Substitutions in a minibinder against a pterin-binding domain protein

A proline set within a helix was the most distinctive residue of this site, on a bacterial pterin-binding domain-containing protein. A methionine, an alanine and several leucines lay nearby, with polar residues and lysines around them. A structure prediction model generated every structure and binding outcome described here, and none was measured.

The target sequence: MAGKIKMIIDRIVEVKTNGVTSLVPMTKAKLILIGINPLKYDETTADDPDIIDKLIKYAKESGIEIASK

The starting binder, 92 residues long: QSNEKELESKLADKEMLELLKILIKILRKEAKKKKAGEESAHDKKERTSILFAVELAREAFKDMKRKGIKISKRIKSLMEELERLVSYVFSQ

Here is the predicted structure of the unmutated complex.
């Protein structure tokens, strides 16, 4: 379907920053350096399973649980 | 006492240091390639992504200053090194 990649990115940013807005660009920069540019994904972007798997793996390594649904 | 603000400052300092170290390591590798004349088309695409990450680091630094988050001497030093490397790698 669509929009799941953006949802996961938003969740990672939310959890990693925990309301500390200075961490938002830091977190986005780290995603870019692993090959995931947050600007490429919005609610209409198809749910690419390879990108989703990469995001779930990154989140897990950072201690973030992402719901698979 | 503002324990929340002190905790935010420590977290921002830690995360910013980690980001800057990664970027500087990457940029030092790119600078060596440029000096040695070993640049490829793939390297130039990768540098676009690096430059975007640098811009986000600049945004984070400006945001920390705007919010009055104490910026450690080490972060200031790493930002200076970052800017020097960016200037060299992306020149010409």
């Amino acid at each position: 379907m669509a929009g799941k990649i953006k949802m996961i990115i938003d969740r990672i940013v939310e959890v990693k920053t925990n309301g500390v807005t200075s961490l938002v660009p830091m977190t986005k920069a780290k995603l870019i350096l692993i090959g995931i540019n947050p600007l490429k994904y919005d609610e209409t972007t198809a749910d690419d399973p390879d990108i989703i798997d990469k995001l779930i793996k990154y989140a897990k390594e950072s201690g973030i649980e992402i719901a698979s649904k | 006492q503002s324990n929340e603000k002190e905790l935010e400052s420590k977290l921002a300092d830690k995360e910013m240091l980690e980001l800057l170290k990664i970027l500087i390591k990457i940029l030092r590798k790119e600078a060596k390639k440029k000096k040695a004349g070993e640049e490829s088309a793939h390297d130039k695409k990768e540098r676009t992504s690096i430059l975007f990450a640098v811009e986000l680091a600049r945004e984070a630094f400006k945001d920390m200053k705007r919010k009055g988050i104490k910026i450690s001497k080490r972060i200031k030093s790493l930002m200076e090194e970052l800017e020097r490397l960016v200037s060299y790698v992306f020149s010409q």

The binder met the site with two helices. From the first, Leu19 lay against target Met26, Ala29 and Lys30, while Glu15 and Glu18 formed salt bridges with that lysine. From the second, Leu56 and Ala60 covered target Pro25, Asp63 hydrogen bonded to target Ser22, and Phe52 rested on target Ile32 and Leu39. Each step made substitutions in the binder, working from the best design so far.

The first step combined Leu19Tyr, Leu23Phe and Ala53Arg. Judged against the starting design, these greatly diminished predicted binding. No reliable pose emerged, so the new contacts could not be read. All three original residues had touched the target helix spanning Met26 to Leu33, and larger side chains may have crowded this closely fitted surface. The starting design was kept.

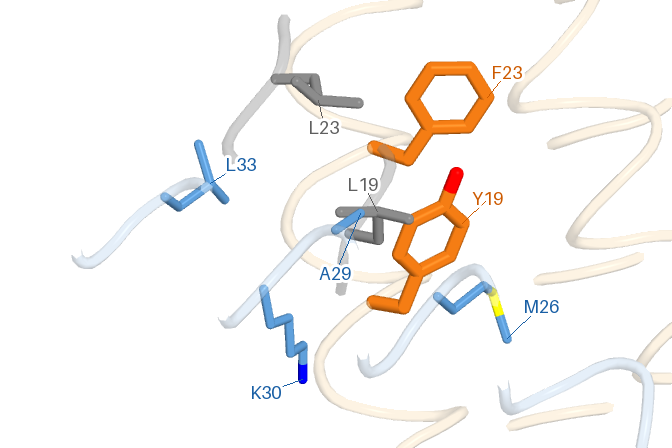
Leu19Tyr and Leu23Phe near target Met26, Ala29, Lys30 and Leu33, with old side chains gray, new ones orange and target residues blue. In every panel, a dashed line is a polar contact in that particular model; some don't hold up in repeat predictions, and the text doesn't count them.

For Leu23Met with Asp63Tyr, the computed verdict was destabilizing. Methionine still reached target Leu33. Tyrosine kept a hydrogen bond to target Ser22 but lost the aspartate's bond to its backbone, and binder Lys67 let go of target Thr21. A bulky ring probably suited this small polar patch less well than a compact carboxylate. The pair was dropped.

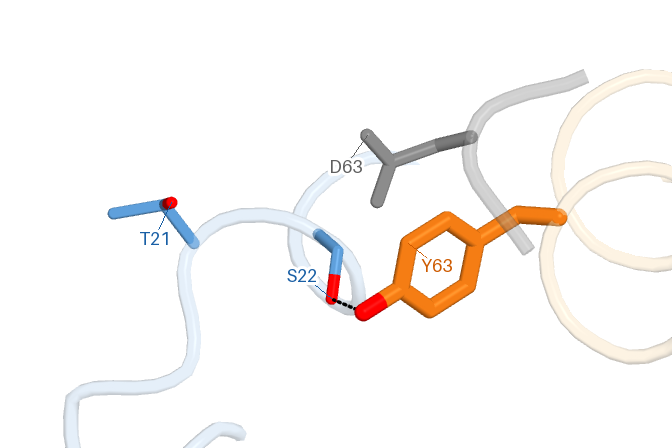
Asp63Tyr beside target Thr21 and Ser22.

The prediction for Ala53Phe with Asp63Met placed the variant far below the starting design, and it was discarded. Its pose was too uncertain to interpret. Binder Ala53 had sat against target Ala29 and Leu33, perhaps leaving no room for a ring, and methionine could not reproduce the hydrogen bonds of Asp63. Either could have been responsible.

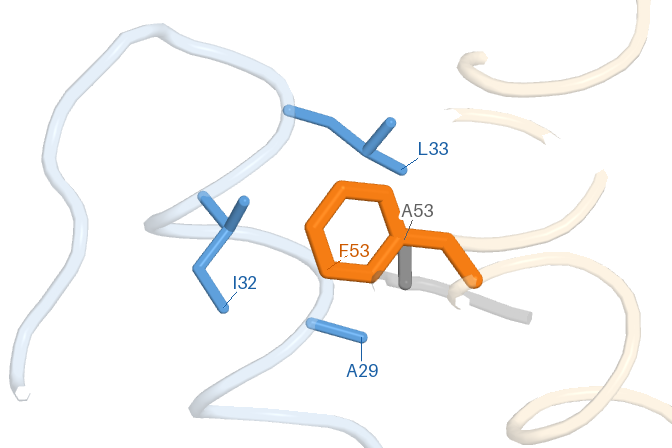
Ala53Phe beside target Ala29, Ile32 and Leu33.

As for Ser49Asp, Phe52Asp and Lys67His, the binder was predicted to end up binding better. Where serine had only grazed target Ile32, Asp49 settled against it, hydrogen bonded to target Asn37 and formed a salt bridge with target Lys40. Asp52 gave up the phenylalanine's contact with Ile32, but kept target Leu39 and also bonded to Asn37. His67 lost the bond to target Thr21. The gain plausibly came from matching two carboxylates to an edge that offered an amide and a positive charge, though no substitution was tested alone. All three were carried forward.

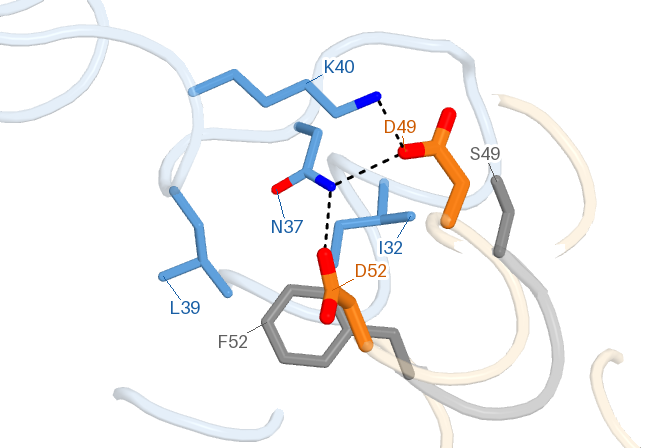
Phe52Asp and Ser49Asp with target Ile32, Asn37, Leu39 and Lys40.

Glu18Leu, Asp49Val and Glu59Lys gave a binder expected to be far looser than the best design so far. No dependable pose was found. The first two removed the acidic partners of target Lys30 and Lys40, and the third reversed a charge beside target Pro25. Poorer charge matching with a lysine-bearing surface was a likely cause, and the set was rejected.

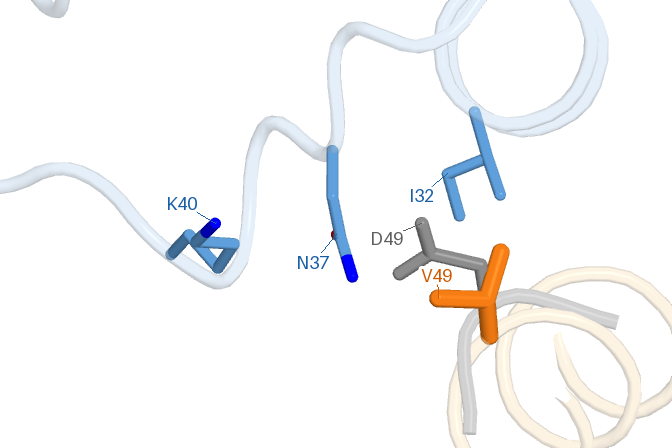
Asp49Val with target Ile32, Asn37 and Lys40.

The next variant carried Lys5Arg and Glu38Lys, and its modelled binding was on par with the best design so far. Neither position made lasting contact with the target before or after, which probably explained why even a charge reversal went unnoticed. Neither substitution was kept.

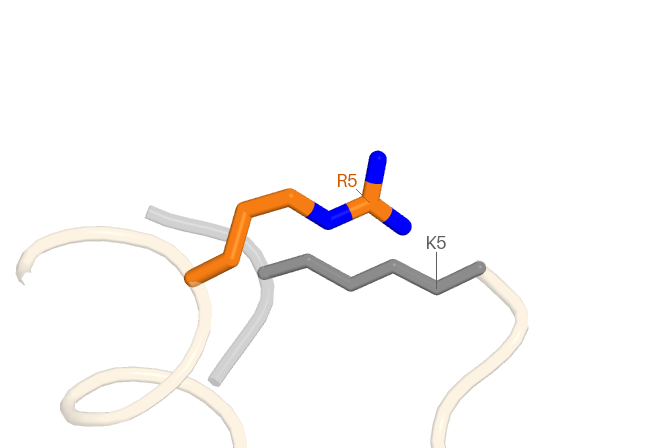
Lys5Arg, with no target residue close enough to be drawn.

Judged against the best design so far, Glu15Thr with Ala53Val left predicted binding about the same. Thr15 lost the salt bridge to target Lys30 but touched target Met26 as well as Leu23. Val53 added target Leu33 to its contact with Ile32, while binder Leu23 lost hold of Leu33. Gains and losses may have cancelled. Position 53 could evidently accommodate a modest increase in size, but the pair was not adopted.

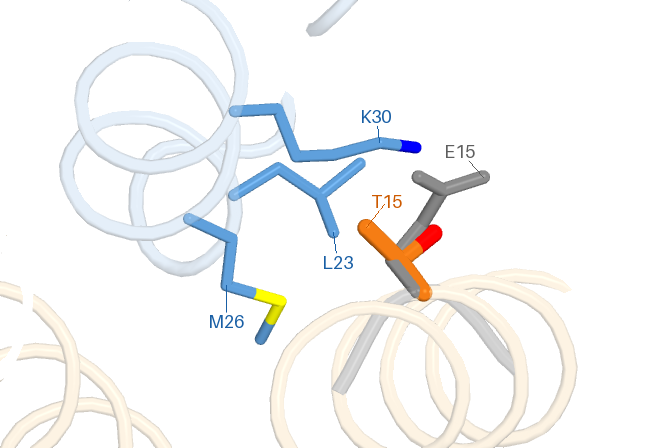
Glu15Thr with target Leu23, Met26 and Lys30.

For Glu30Met with Ile69Thr, the computed verdict was stabilizing. Binder position 30 had no stable target contact in either form, and the loop residue at 69 lost its faint touch on target Ser22. Binder Asp63 regained close contact with that serine, but the contacts did not really explain the improvement. Both substitutions were carried forward.

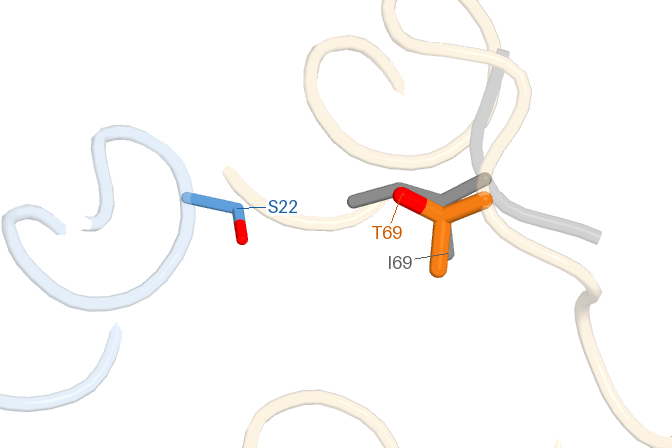
Ile69Thr near target Ser22.

The prediction for Lys45Gly, Leu56Gly and Glu59Arg placed the variant below the best design so far. Gly45 removed a positive charge near target Lys40, which should have been welcome, and Arg59 still lay on target Pro25. Gly56, however, only skimmed the target where leucine had covered Pro25, Lys28 and Ala29. That lost packing, along with glycine's tendency to loosen helices, probably outweighed any benefit. The set was dropped.

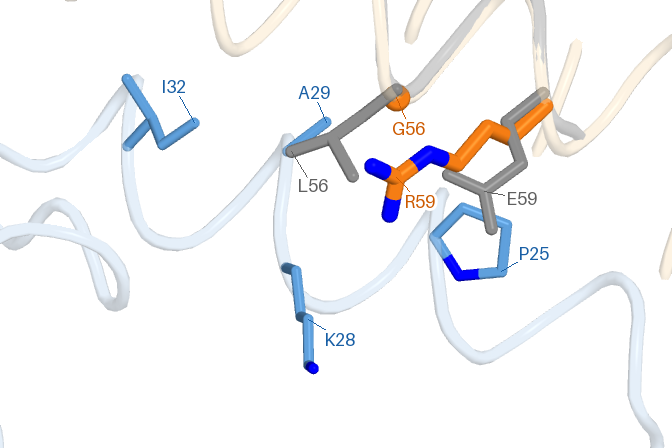
Leu56Gly and Glu59Arg with target Pro25, Lys28, Ala29 and Ile32.

As for Ile50Leu with Leu56Ile, the binder was predicted to end up binding far worse. Position 50 remained at the fringe of target Leu33. Ile56 kept target Pro25 and Ala29 but lost Lys28, while binder Glu59 and Ala60 both came away from the proline and Ala60 also left target Met26. Isoleucine branches closer to the backbone than leucine, and that shape may have disturbed how the helix sat. Even swaps between isomers can matter, and these were discarded.

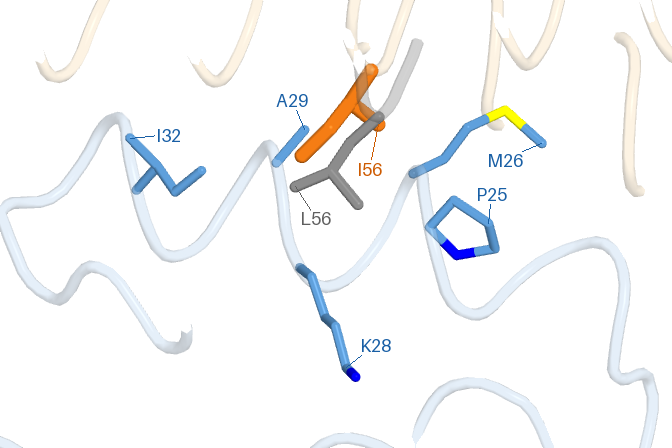
Leu56Ile with target Pro25, Met26, Lys28, Ala29 and Ile32.

Glu8Ser with Ala60Ile gave a binder expected to be looser than the best design so far. Ser8 traded contact with target Val20 for a hydrogen bond to target Ser22. Ile60 touched the same target residues as alanine, Pro25 and Met26, but binder Glu18 and Leu19 both lost target Lys30. The extra bulk at 60 may have shifted the binder enough to disturb its other helix. The pair was not kept.

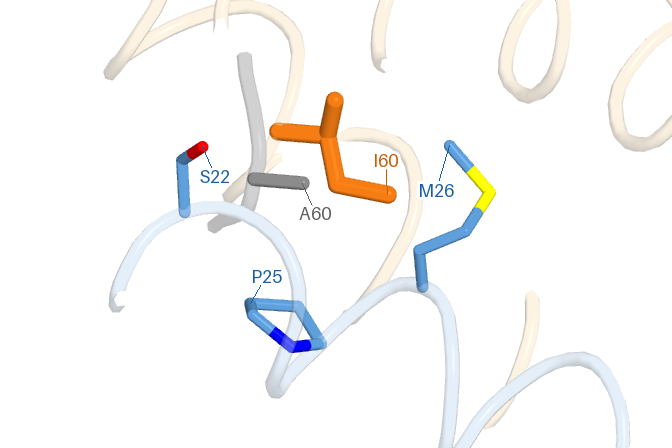
Ala60Ile with target Ser22, Pro25 and Met26.

The next variant carried Ala12Leu and Glu59Ala, and its modelled binding was stronger than that of the best design so far. Ala12 had hardly reached the target, whereas leucine nestled against target Val20, Ser22 and Leu23. Ala59 kept the contact with target Pro25, and binder Asp63 gained a hydrogen bond to Ser22. Filling a partly hydrophobic gap was the likeliest explanation, although the two effects were not separated. Both substitutions were carried forward.

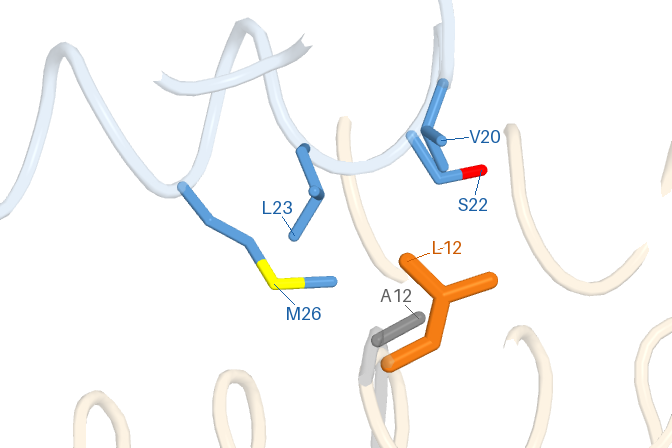
Ala12Leu with target Val20, Ser22, Leu23 and Met26.

Judged against the best design so far, Asp52Glu with Asp63Asn greatly diminished predicted binding. Glu52 kept target Asn37 and Leu39 and added Ile32. Asn63, in contrast, lost the aspartate's hydrogen bonds to target Thr21 and Ser22, including the one to the backbone. A carboxylate accepts hydrogen bonds well from hydroxyls and exposed backbone amides at the start of a helix, so the neutral replacement was the main suspect. The pair was rejected.

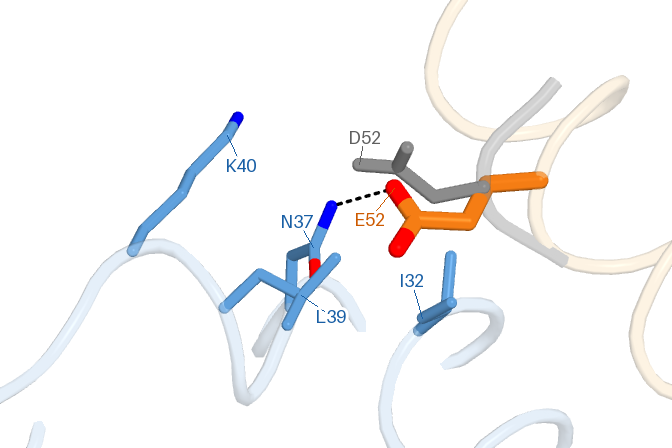
Asp52Glu with target Ile32, Asn37, Leu39 and Lys40.

For Leu11Phe with Ile22Leu, the computed verdict was neutral. Phe11 lay against target Leu23 and Leu22 against target Leu33, just as their predecessors had. These hydrophobic contacts seemed tolerant of a change in shape, and the best design so far stayed as it was.

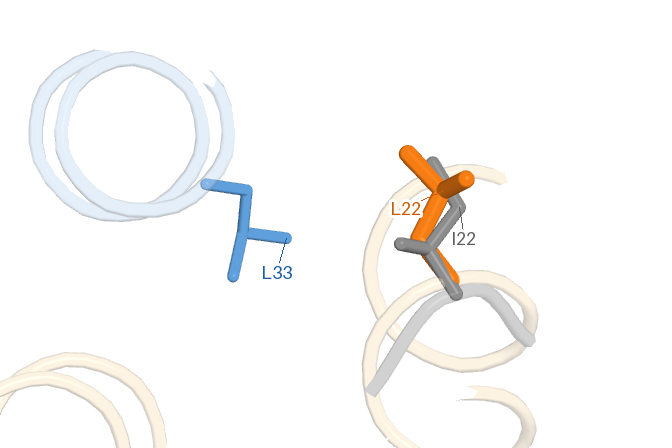
Ile22Leu beside target Leu33.

The prediction for Leu11Phe with Ile26Ala placed the variant level with the best design so far. The ring again met target Leu23 without evident benefit, and alanine gave up only a marginal contact with target Leu33. Neither was adopted.

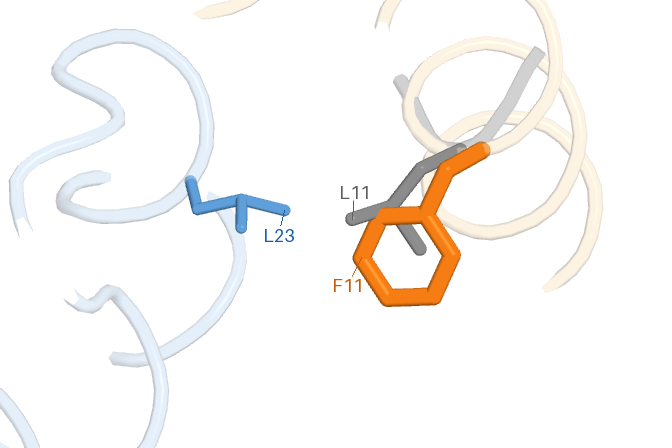
Leu11Phe beside target Leu23.

As for Ile26Ala with Lys62Arg, the binder was predicted to bind about as well as before. Neither new side chain engaged the target. Having now been shortened in two pairings without apparent cost, binder Ile26 seemed to contribute little. This pair was also left out.

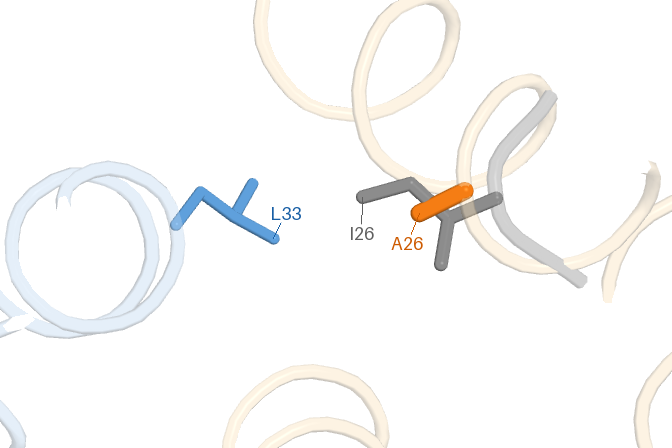
Ile26Ala near target Leu33.

Ala59Leu with Ala60Leu gave a binder expected to be far looser than the best design so far. Despite their size, both leucines made less contact with target Pro25 than the alanines had. Binder Leu12, Glu15 and Leu19 also lost target Val20, Leu23 and Lys30, respectively. As with Ile60, added bulk probably interfered with the close approach to the proline. Both alanines stayed.

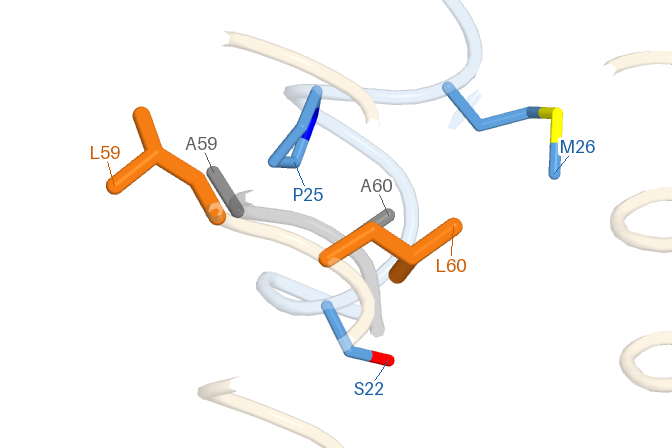
Ala60Leu and Ala59Leu with target Ser22, Pro25 and Met26.

The next variant carried Glu18Trp and Asp49Val, and its modelled binding was weaker than that of the best design so far. Trp18 leaned on target Lys30 but could not replace the salt bridge. Val49 lost the bonds to target Asn37 and Lys40 and scarcely reached Ile32. Nonpolar contact apparently did not repay the lost charge pairing. Positions 18 and 49 had only ever changed together, so their shares remained unknown. The pair was dropped.

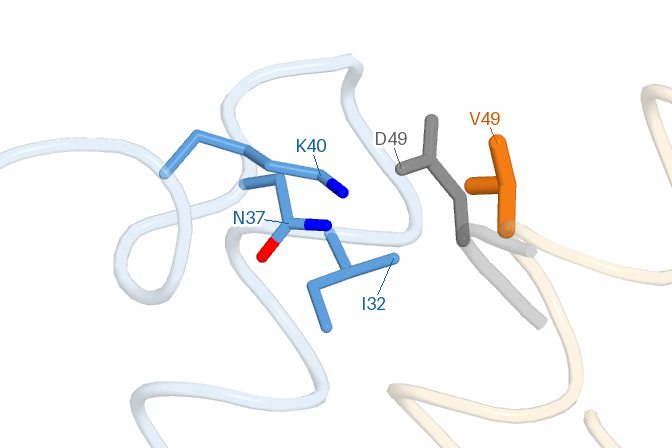
Asp49Val with target Ile32, Asn37 and Lys40.

The best design overall carried Ala12Leu, Glu30Met, Ser49Asp, Phe52Asp, Glu59Ala, Lys67His and Ile69Thr. It was predicted to bind far better than the start, with a confidently modelled interface.

Its sequence: QSNEKELESKLLDKEMLELLKILIKILRKMAKKKKAGEESAHDKKERTDILDAVELARAAFKDMKRHGTKISKRIKSLMEELERLVSYVFSQ

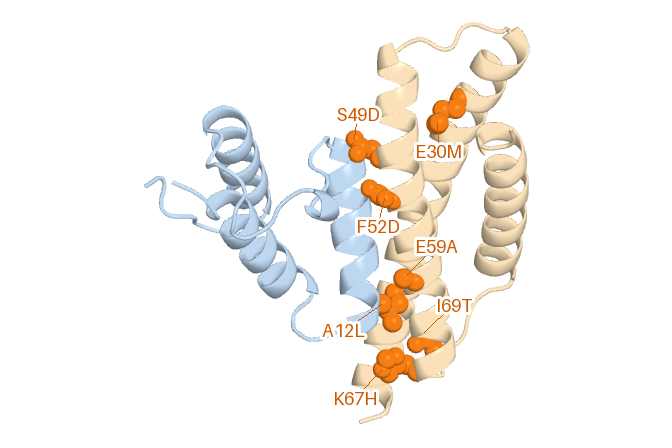
The final complex, with the target pale blue, the binder pale orange and the side chains that differ from the start as orange spheres.

For this target, the predictions favored a closely fitted hydrophobic center. That meant leucine at binder position 19 against target Met26, Ala29 and Lys30, leucine at 56 against target Pro25, Lys28 and Ala29, and leucine at 12 to reach target Val20 and Leu23. They favored small residues where the chains came closest: alanine at binder position 60, and alanine or valine at 53.

Around that center they favored acidic side chains on the binder, with Asp63 facing target Thr21 and Ser22, Asp49 and Asp52 facing the target's Asn37 and Lys40 edge, and Glu18 facing target Lys30. Binder positions 11, 22 and 26 were more forgiving. Since substitutions were always tested in groups, these preferences remain inferences, but the predictions argued against bulk at 53 or 60, glycine or isoleucine at 56, and neutral replacements for the acids at 18, 49 and 63.